The site studied here posed a problem of mixed chemistry. It lay on a VapC family toxin, from a type II toxin-antitoxin system of the DPANN group, and interleaved hydrophobic side chains with charged ones, mostly basic. A binder had to cover the greasy surface without stranding charges away from water or a partner. All structures and binding effects described here were computed, and none was measured.

Target sequence: MKQKYYLDTCIWRDYYENRSDKFRPLGEWALELLNLIIKNKDEILVSELVIKELGTEYSKGRIKDLFEINGVTILFIPTLQQQRFEAIKLSQKRKVHASDALHAVLARDNKAILVSRDNHFLELLDIVDVKKPEDLI

Starting nanobody sequence: EVQLVESGGGLVQPGGSLRLSCAASGGTSEFYIYGWFRQAPGKEREFVAAILADFDLKAYADSVKGRFTISADNSKNTAYLQMNSLKPEDTAVYYCAKLNVDGGDDWGQGTLVTVSS

Predicted structure:
């Protein structure tokens, strides 16, 4: 079976802007993950939430260009009402942002690895498989 | 507030085709995500298809992949569901929805599709 990856917004940004911090080449690690996904013919899942979050920083045209990655399969996944309700409950119970909880619920329900470096997902490891790009490459 | 009106339902034999339409009016026209859902008697409403028209991104339930096609015509504020190779288990009331990431989806009143010999 093909592996499915759900990239949170910061991973898309790291890739697109080739970002780094003091000691970490975050953009290069994101690019290496994308190359691995292409090589293995795996799939990337994109939700409305990811598109909305990208839209706070990028135009629609820029986001469309970002999703036109040669060789990668990008699949749209909608957010359903039951998933939103679960995310709200989870957010309240685990004291995480509702958006983080929704990312986790969407990735879980689509059997995807949630790719993120946000430490807030440590509160959600029993729900979803979370990995950093460098841990997958 | 968005108002949604479905049309195109009816009685069809197995293997046949129908095209449903969903005309939207009112509200703002930002990031329209059209969804089609269906509810068979005695069952919970289930997802069928969705389209994010501005990005030409589509999603389908496994049970309809390869048979149903969602599309949108933004100039008419209308979404369509082309249903081919219909089966008796596709019998349901079909609902159009405008999906909102922050909740508060808008729903049409539904159109009945009956697939029977």
């Amino acid at each position: 079976m093909k592996q499915k990856y759900y990239l949170d917004t910061c991973i898309w940004r790291d890739y697109y802007e080739n970002r780094s911090d003091k000691f970490r080449p975050l953009g290069e690690w994101a690019l290496e993950l994308l190359n691995l996904i292409i090589k293995n013919k795996d799939e990337i899942l994109v939700s409305e939430l990811v598109i909305k979050e990208l839209g706070t920083e990028y135009s629609k045209g820029r986001i469309k260009d970002l999703f036109e990655i040669n060789g990668v399969t990008i699949l749209f996944i909608p957010t359903l009402q039951q998933q939103r309700f679960e995310a709200i409950k989870l957010s309240q119970k685990r004291k995480v942002h509702a958006s983080d909880a929704l990312h986790a619920v969407l990735a879980r329900d689509n059997k995807a690895i949630l790719v993120s470096r946000d430490n807030h997902f440590l509160e959600l490891l029993d729900i979803v498989d979370v990995k950093k790009p460098e841990d997958l490459i | 507030e968005v108002q949604l009106v479905e049309s195109g339902g009816g009685l069809v034999q197995p293997g046949g085709s129908l095209r449903l339409s969903c005309a939207a009016s009112g509200g703002t026209s930002e990031f329209y995500i059209y969804g089609w859902f269906r509810q068979a008697p005695g069952k919970e409403r289930e997802f069928v298809a969705a389209i994010l028209a501005d990005f030409d991104l589509k999603a389908y339930a496994d049970s309809v992949k390869g048979r149903f096609t969602i599309s949108a015509d933004n100039s008419k504020n209308t979404a369509y569901l082309q249903m081919n190779s219909l089966k008796p288990e596709d019998t349901a009331v079909y609902y159009c929805a405008k999906l909102n990431v922050d909740g508060g989806d808008d729903w049409g009143q539904g159109t009945l599709v009956t697939v029977s010999s």

Residues are numbered sequentially along each chain, without an antibody numbering scheme. In the starting model, the binder's CDR2 lay across the target's I51, K60, I63, K64, F76 and P78, with CDR1 alongside. CDR3 reached the target's E48, K52 and R84, and framework F37 and F47 covered its L80. Every change was made to the binder, each time on the current lead, the best design so far.

The first variant was D54N, in CDR2, where the aspartate formed a salt bridge with the target's K60 and a backbone hydrogen bond with K64. The modeled complex suggested that the change loosened binding relative to the starting design. Asparagine only grazed the target's K60. Since it is nearly aspartate's size but neutral, the missing charge was the likely cause.

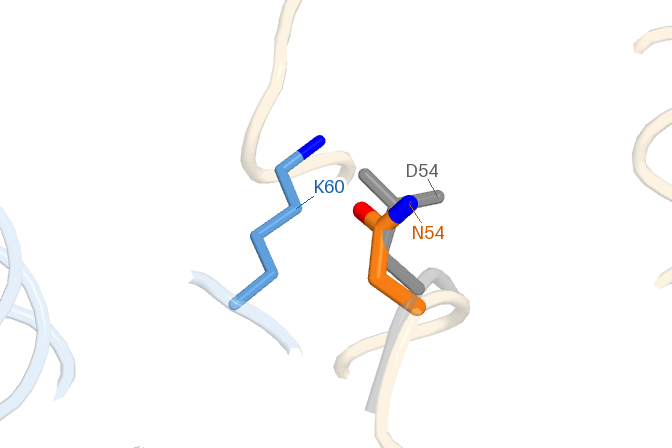
D54N beside the target's K60, with the old side chain gray, the new one orange and target residues blue. These views use one predicted model apiece and draw its polar contacts as dashes; only those that persist from model to model count as bonds in the text.

G103R replaced a CDR3 glycine that brushed the target's R84. This variant's predicted affinity rose above the starting design's, and it became the current lead. The arginine found no steady partner, while binder V101 traded the target's L49 for T79. Replacing a flexible glycine may have reshaped the loop, but the contacts did not explain the gain.

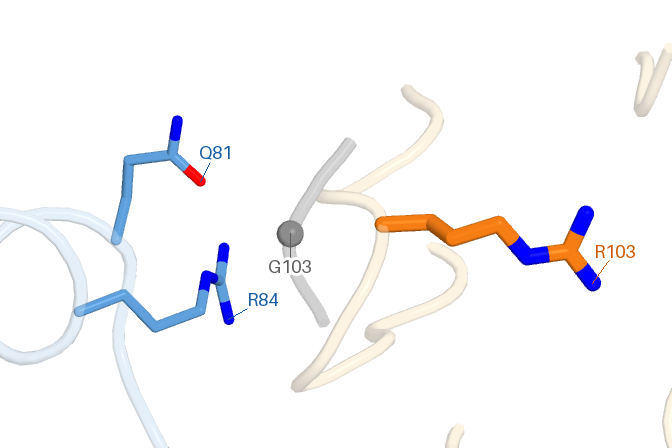
G103R with the target's Q81 and R84.

V101Y enlarged a CDR3 valine that rested against the target's E48, K52 and T79 and made a backbone hydrogen bond to E48. Introduced into the binder, it left predicted affinity about level, and valine stayed. The ring also reached the target's L49 and L102, but that hydrogen bond and binder D102's salt bridge to K52 disappeared. Added surface perhaps just offset the lost polar contacts.

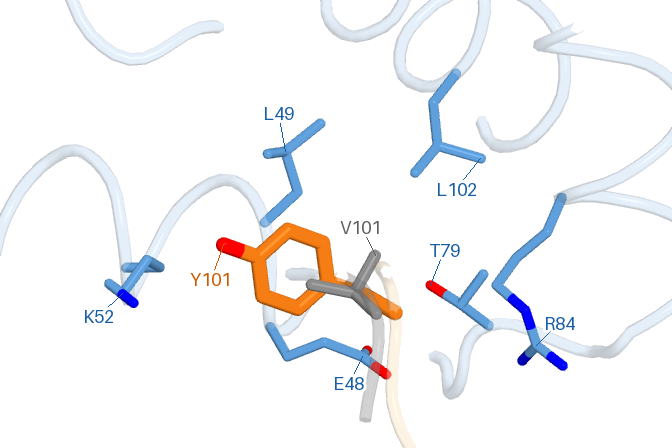
V101Y among the target's E48, L49, K52, T79, R84 and L102.

F55V altered a CDR2 phenylalanine nestled among the target's I51, K60, I63 and K64. Computationally, this binder bound far less favorably than the current lead. Valine still met the target's I63 and K64 but no longer reached I51 or K60. Lysines have long hydrocarbon stems, so these residues presumably formed a greasy hollow that a ring filled much better.

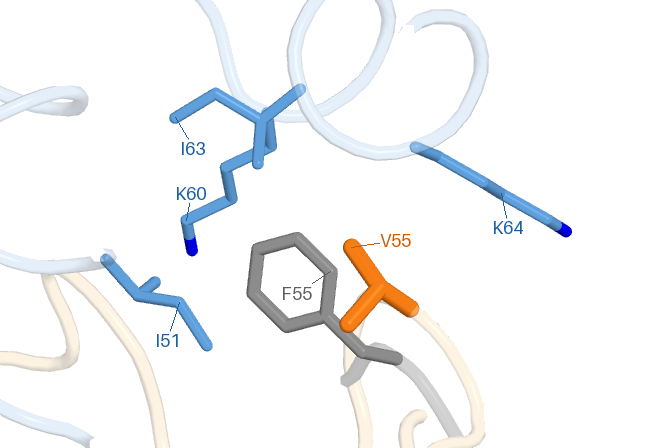
F55V with the target's I51, K60, I63 and K64.

D105R reversed the charge of a CDR3 aspartate paired with the target's R84. The model suggested much looser binding than the current lead's. The new arginine merely skimmed the target's T79, L80 and Q81, and binder F37 and A50 lost their contacts. Exchanging an ion pair for a like charge near R84 probably unsettled this side of the interface.

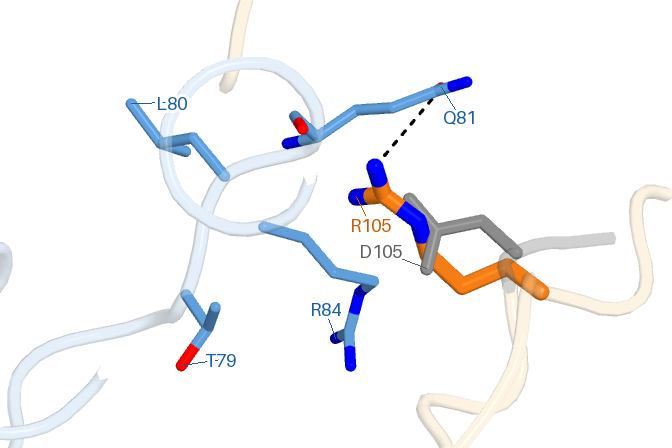
D105R near the target's T79, L80, Q81 and R84.

Another variant combined F55V with F31Y, in CDR1, where the phenylalanine touched the target's I51 and K60. Its affinity probably sank below the current lead's. Tyrosine kept those contacts, and valine again missed them. The predicted loss was milder than with F55V alone, hinting that the tyrosine compensated in part.

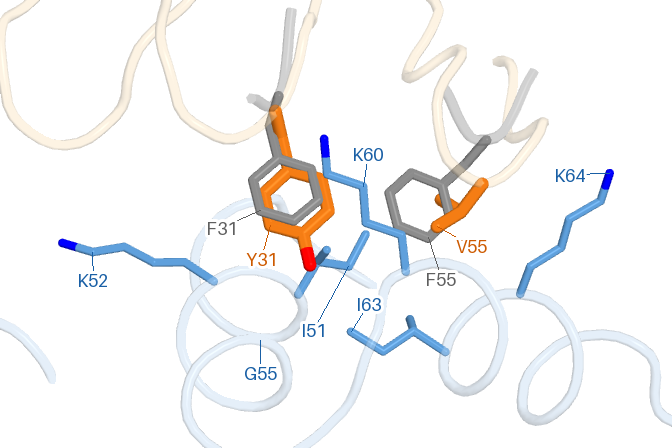
F55V and F31Y with the target's I51, K52, G55, K60, I63 and K64.

L57I, A59F and N100L came together. In CDR2, L57 lay against the target's F76, and A59 against F76 and P78; in CDR3, N100 lightly touched the target's E48, K52 and R84. Predicted affinity was severely compromised. The variant could not be placed reliably on the target, so no new contacts could be read. A ring may have crowded the alanine's space, but no change could be singled out.

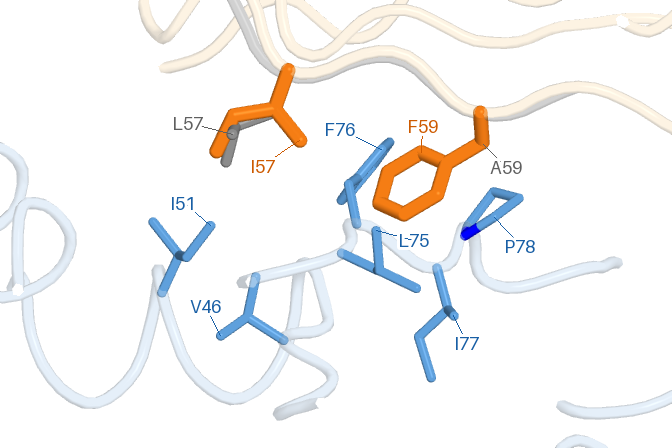
A59F and L57I laid onto the earlier design's pose, with the target's V46, I51, L75, F76, I77 and P78.

L52V and D54E altered the CDR2 leucine on the target's F76 and the aspartate paired with its K60. Computationally, this binder bound comparably to the current lead, which was retained. Valine touched the target's I51 and F76, and glutamate kept the salt bridge, though not the hydrogen bond to K64. Set beside D54N, this suggested that charge mattered more than length at position 54.

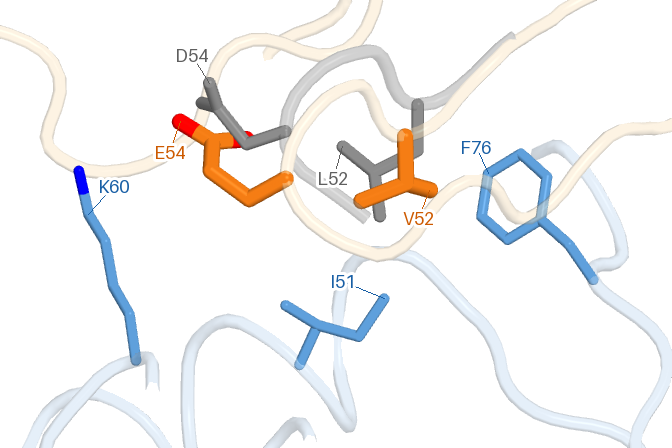
D54E and L52V with the target's I51, K60 and F76.

F31Y was then paired with I33T, also in CDR1. The phenylalanine contacted the target's I51 and K60, and the isoleucine its E48 and F76. The modeled complex suggested tighter binding, and this became the current lead. Tyrosine retained only I51, threonine kept the isoleucine's partners, and binder R103 gained a backbone hydrogen bond to the target's R84. A small polar residue may have suited the neighboring glutamate, though neither change was tested alone.

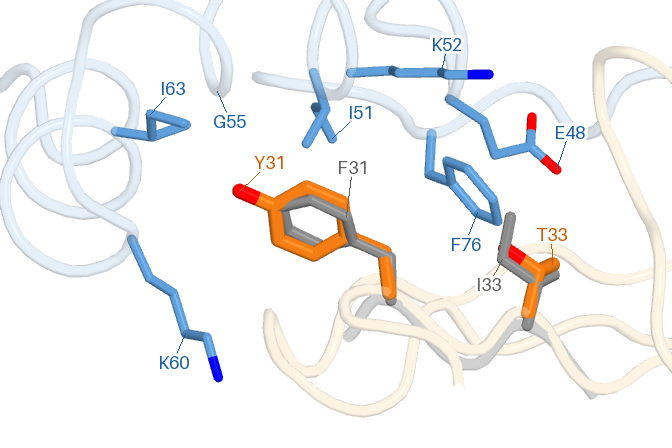
F31Y and I33T with the target's E48, I51, K52, G55, K60, I63 and F76.

A50E and D102S changed a CDR2 alanine resting on the target's P78 and a CDR3 aspartate bridged to its K52. The variant's affinity probably fell far below the current lead's. The glutamate lay against the target's F76 and P78, close to the like-charged E48, while serine hardly reached K52. Repulsion and the lost ion pair could each have contributed.

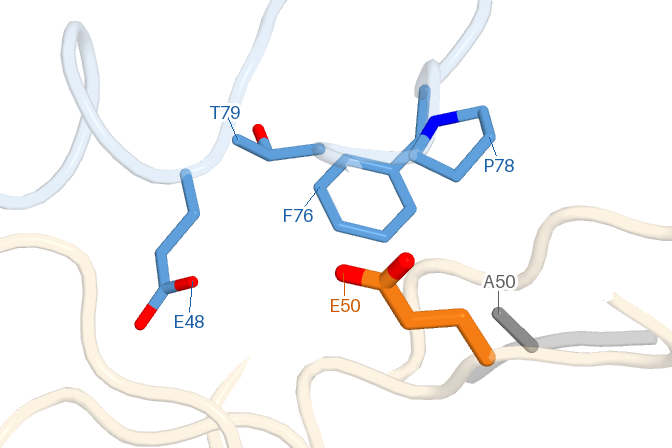
A50E with the target's E48, F76, P78 and T79.

F55D and N100Y replaced the ring among the target's I51, K60, I63 and K64, and the asparagine making a backbone hydrogen bond to its R84. Together they cut predicted affinity sharply. Tyrosine preserved that bond, but aspartate only brushed the target's I51. Given F55V, emptying the hollow was the likelier cause, and the nearby lysines apparently offered an acid no rescue.

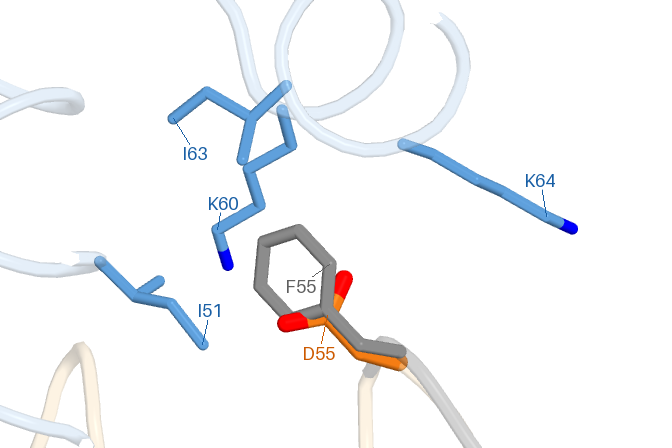
F55D with the target's I51, K60, I63 and K64.

A50V, D54Y and L99S altered the alanine on the target's P78, the aspartate paired with its K60, and a CDR3 leucine glancing off its E48, P78 and T79. Computationally, the binder fared far worse than the current lead. Valine kept P78, serine made only faint contacts, and tyrosine lay against K60 without a salt bridge. Binder N100 and R103 also lost their bonds to the target's R84, so the missing charge may have been only part of the cost.

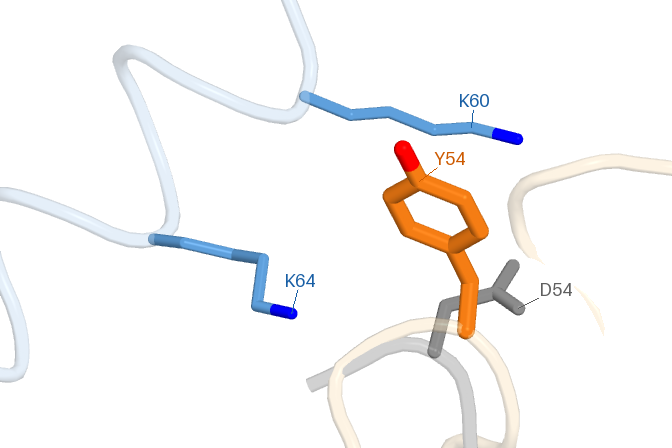
D54Y beside the target's K60 and K64.

K58T shortened a CDR2 lysine that scarcely met the target's F76. The model suggested essentially unchanged binding, and the change was not kept. Threonine was just as peripheral, so this side chain probably contributed little.

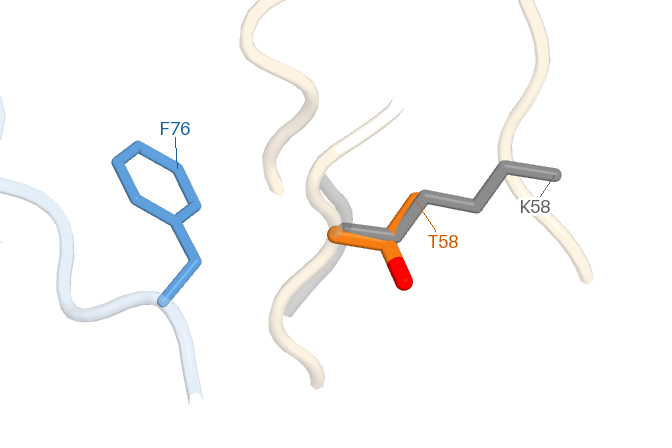
K58T near the target's F76.

D56G removed a CDR2 side chain with no lasting target contact. Affinity probably stayed level, and the current lead stood. Glycine had no partner either, although binder Y31 regained the target's K60. Unlike D54, this acid appeared dispensable.

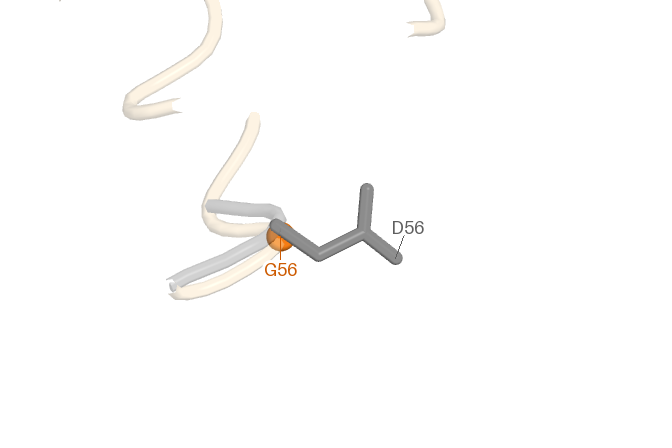
D56G, with no target residue close enough to be drawn.

L52S and A53V changed the CDR2 leucine now touching the target's I51 and F76, and an adjacent alanine without a steady contact. Predicted affinity was conserved, and neither change was adopted. Serine kept only F76, valine stayed unengaged, and binder Y31 reached the target's G55 and K60. Position 52 seemed not to need a large hydrophobe.

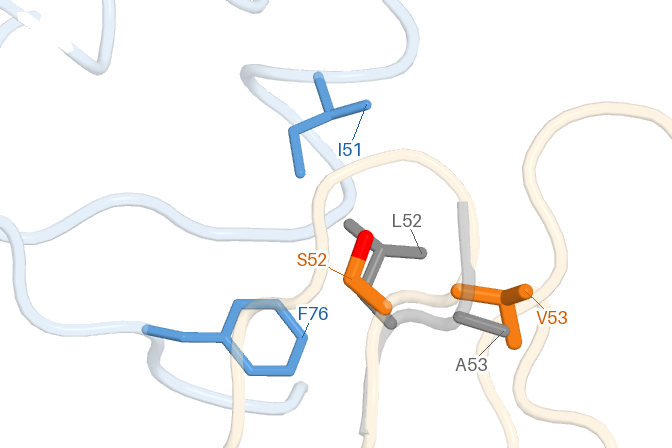
L52S and A53V with the target's I51 and F76.

I51W, D54T and L57F all lay in CDR2. Binder I51 grazed the target's F76, L57 rested on it, and D54 paired with the target's K60. Computationally, this binder bound much more weakly than the current lead. Phenylalanine spread across the target's I51, F67 and F76, tryptophan found no stable contact, and threonine lost the salt bridge. That fitted a need for an acid at 54, although the bulky additions may also have hurt.

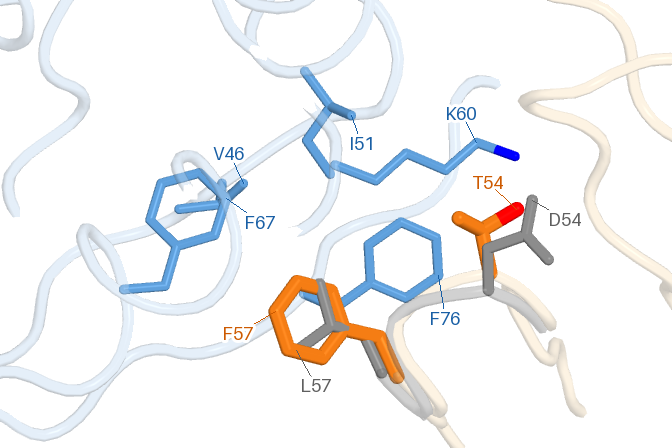
L57F and D54T with the target's V46, I51, K60, F67 and F76.

L57A and L99S trimmed the leucine on the target's F76 and the one skirting its E48, P78 and T79. The modeled complex suggested looser binding than the current lead's. Alanine still met the target's F76 and added F67, while serine brushed E48 and R84. Less hydrophobic bulk was a plausible cause, but the contacts did not show which change mattered.

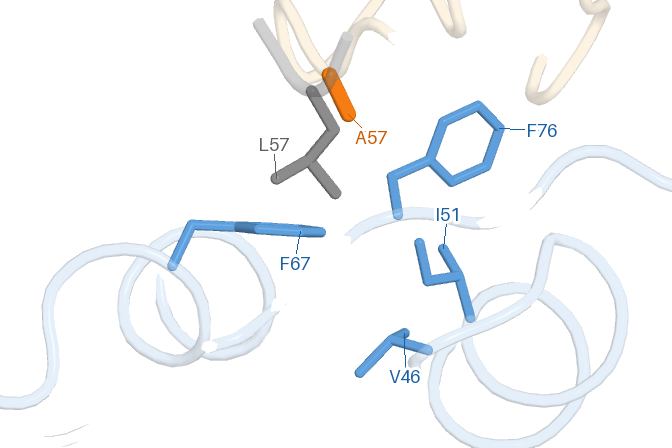
L57A with the target's V46, I51, F67 and F76.

T28N, L52S and G104D changed a CDR1 threonine with no steady partner, the leucine on the target's I51 and F76, and a CDR3 glycine brushing its R84. Affinity probably rose, making this the current lead. Asparagine remained unengaged, serine kept F76, and aspartate only grazed R84. Binder E30 gained a backbone hydrogen bond to the target's K60 and Y31 touched it again, while D54 lost its bond to K64. Another acid near R84 may have helped, but the credit could not be divided.

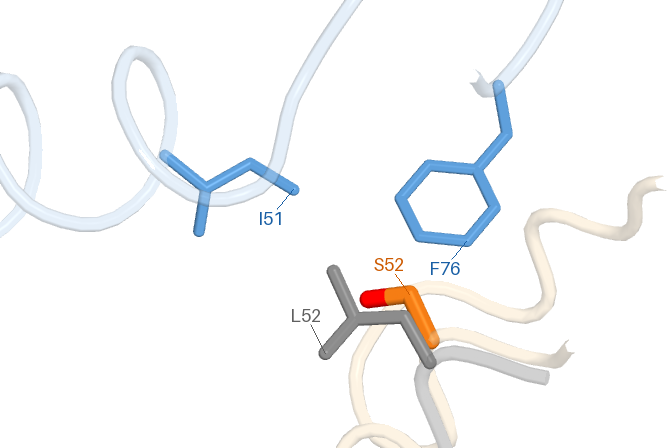
L52S with the target's I51 and F76.

That variant was the best overall, carrying T28N, F31Y, I33T, L52S, G103R and G104D. It had a confidently modeled interface and was predicted to bind far better than the starting design.

Final sequence: EVQLVESGGGLVQPGGSLRLSCAASGGNSEYYTYGWFRQAPGKEREFVAAISADFDLKAYADSVKGRFTISADNSKNTAYLQMNSLKPEDTAVYYCAKLNVDRDDDWGQGTLVTVSS

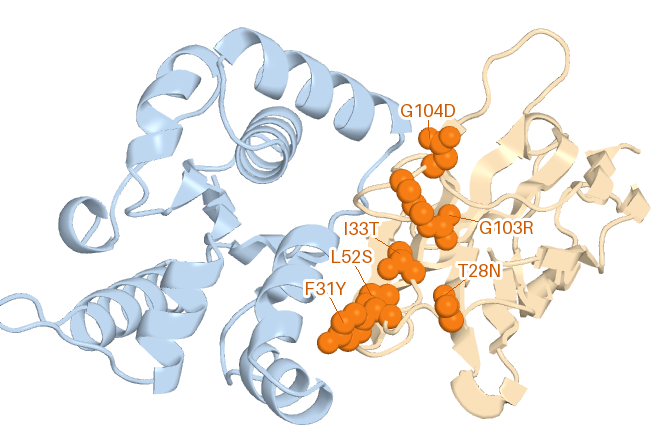
The final complex, with the target pale blue, the binder pale orange and side chains that differ from the start as orange spheres.

The predictions favored a hydrophobic center flanked by acids. The clearest preferences were for phenylalanine at binder position 55, against the target's I51, K60, I63 and K64, and for acids at 54 and 105, facing its K60 and R84. Less certainly, they favored D102 opposite the target's K52, leucine at 57 over its F67 and F76, and alanines at 50 and 59 against its P78. Tyrosine at 31 and threonine at 33 did well together, while positions 52, 56, 58 and 101 tolerated the substitutions tried. The predictions argued against shrinking the ring at 55, neutralizing 54 or reversing the charge at 105, and more tentatively against an acid at 50 near the target's E48 or a bulky residue at 59.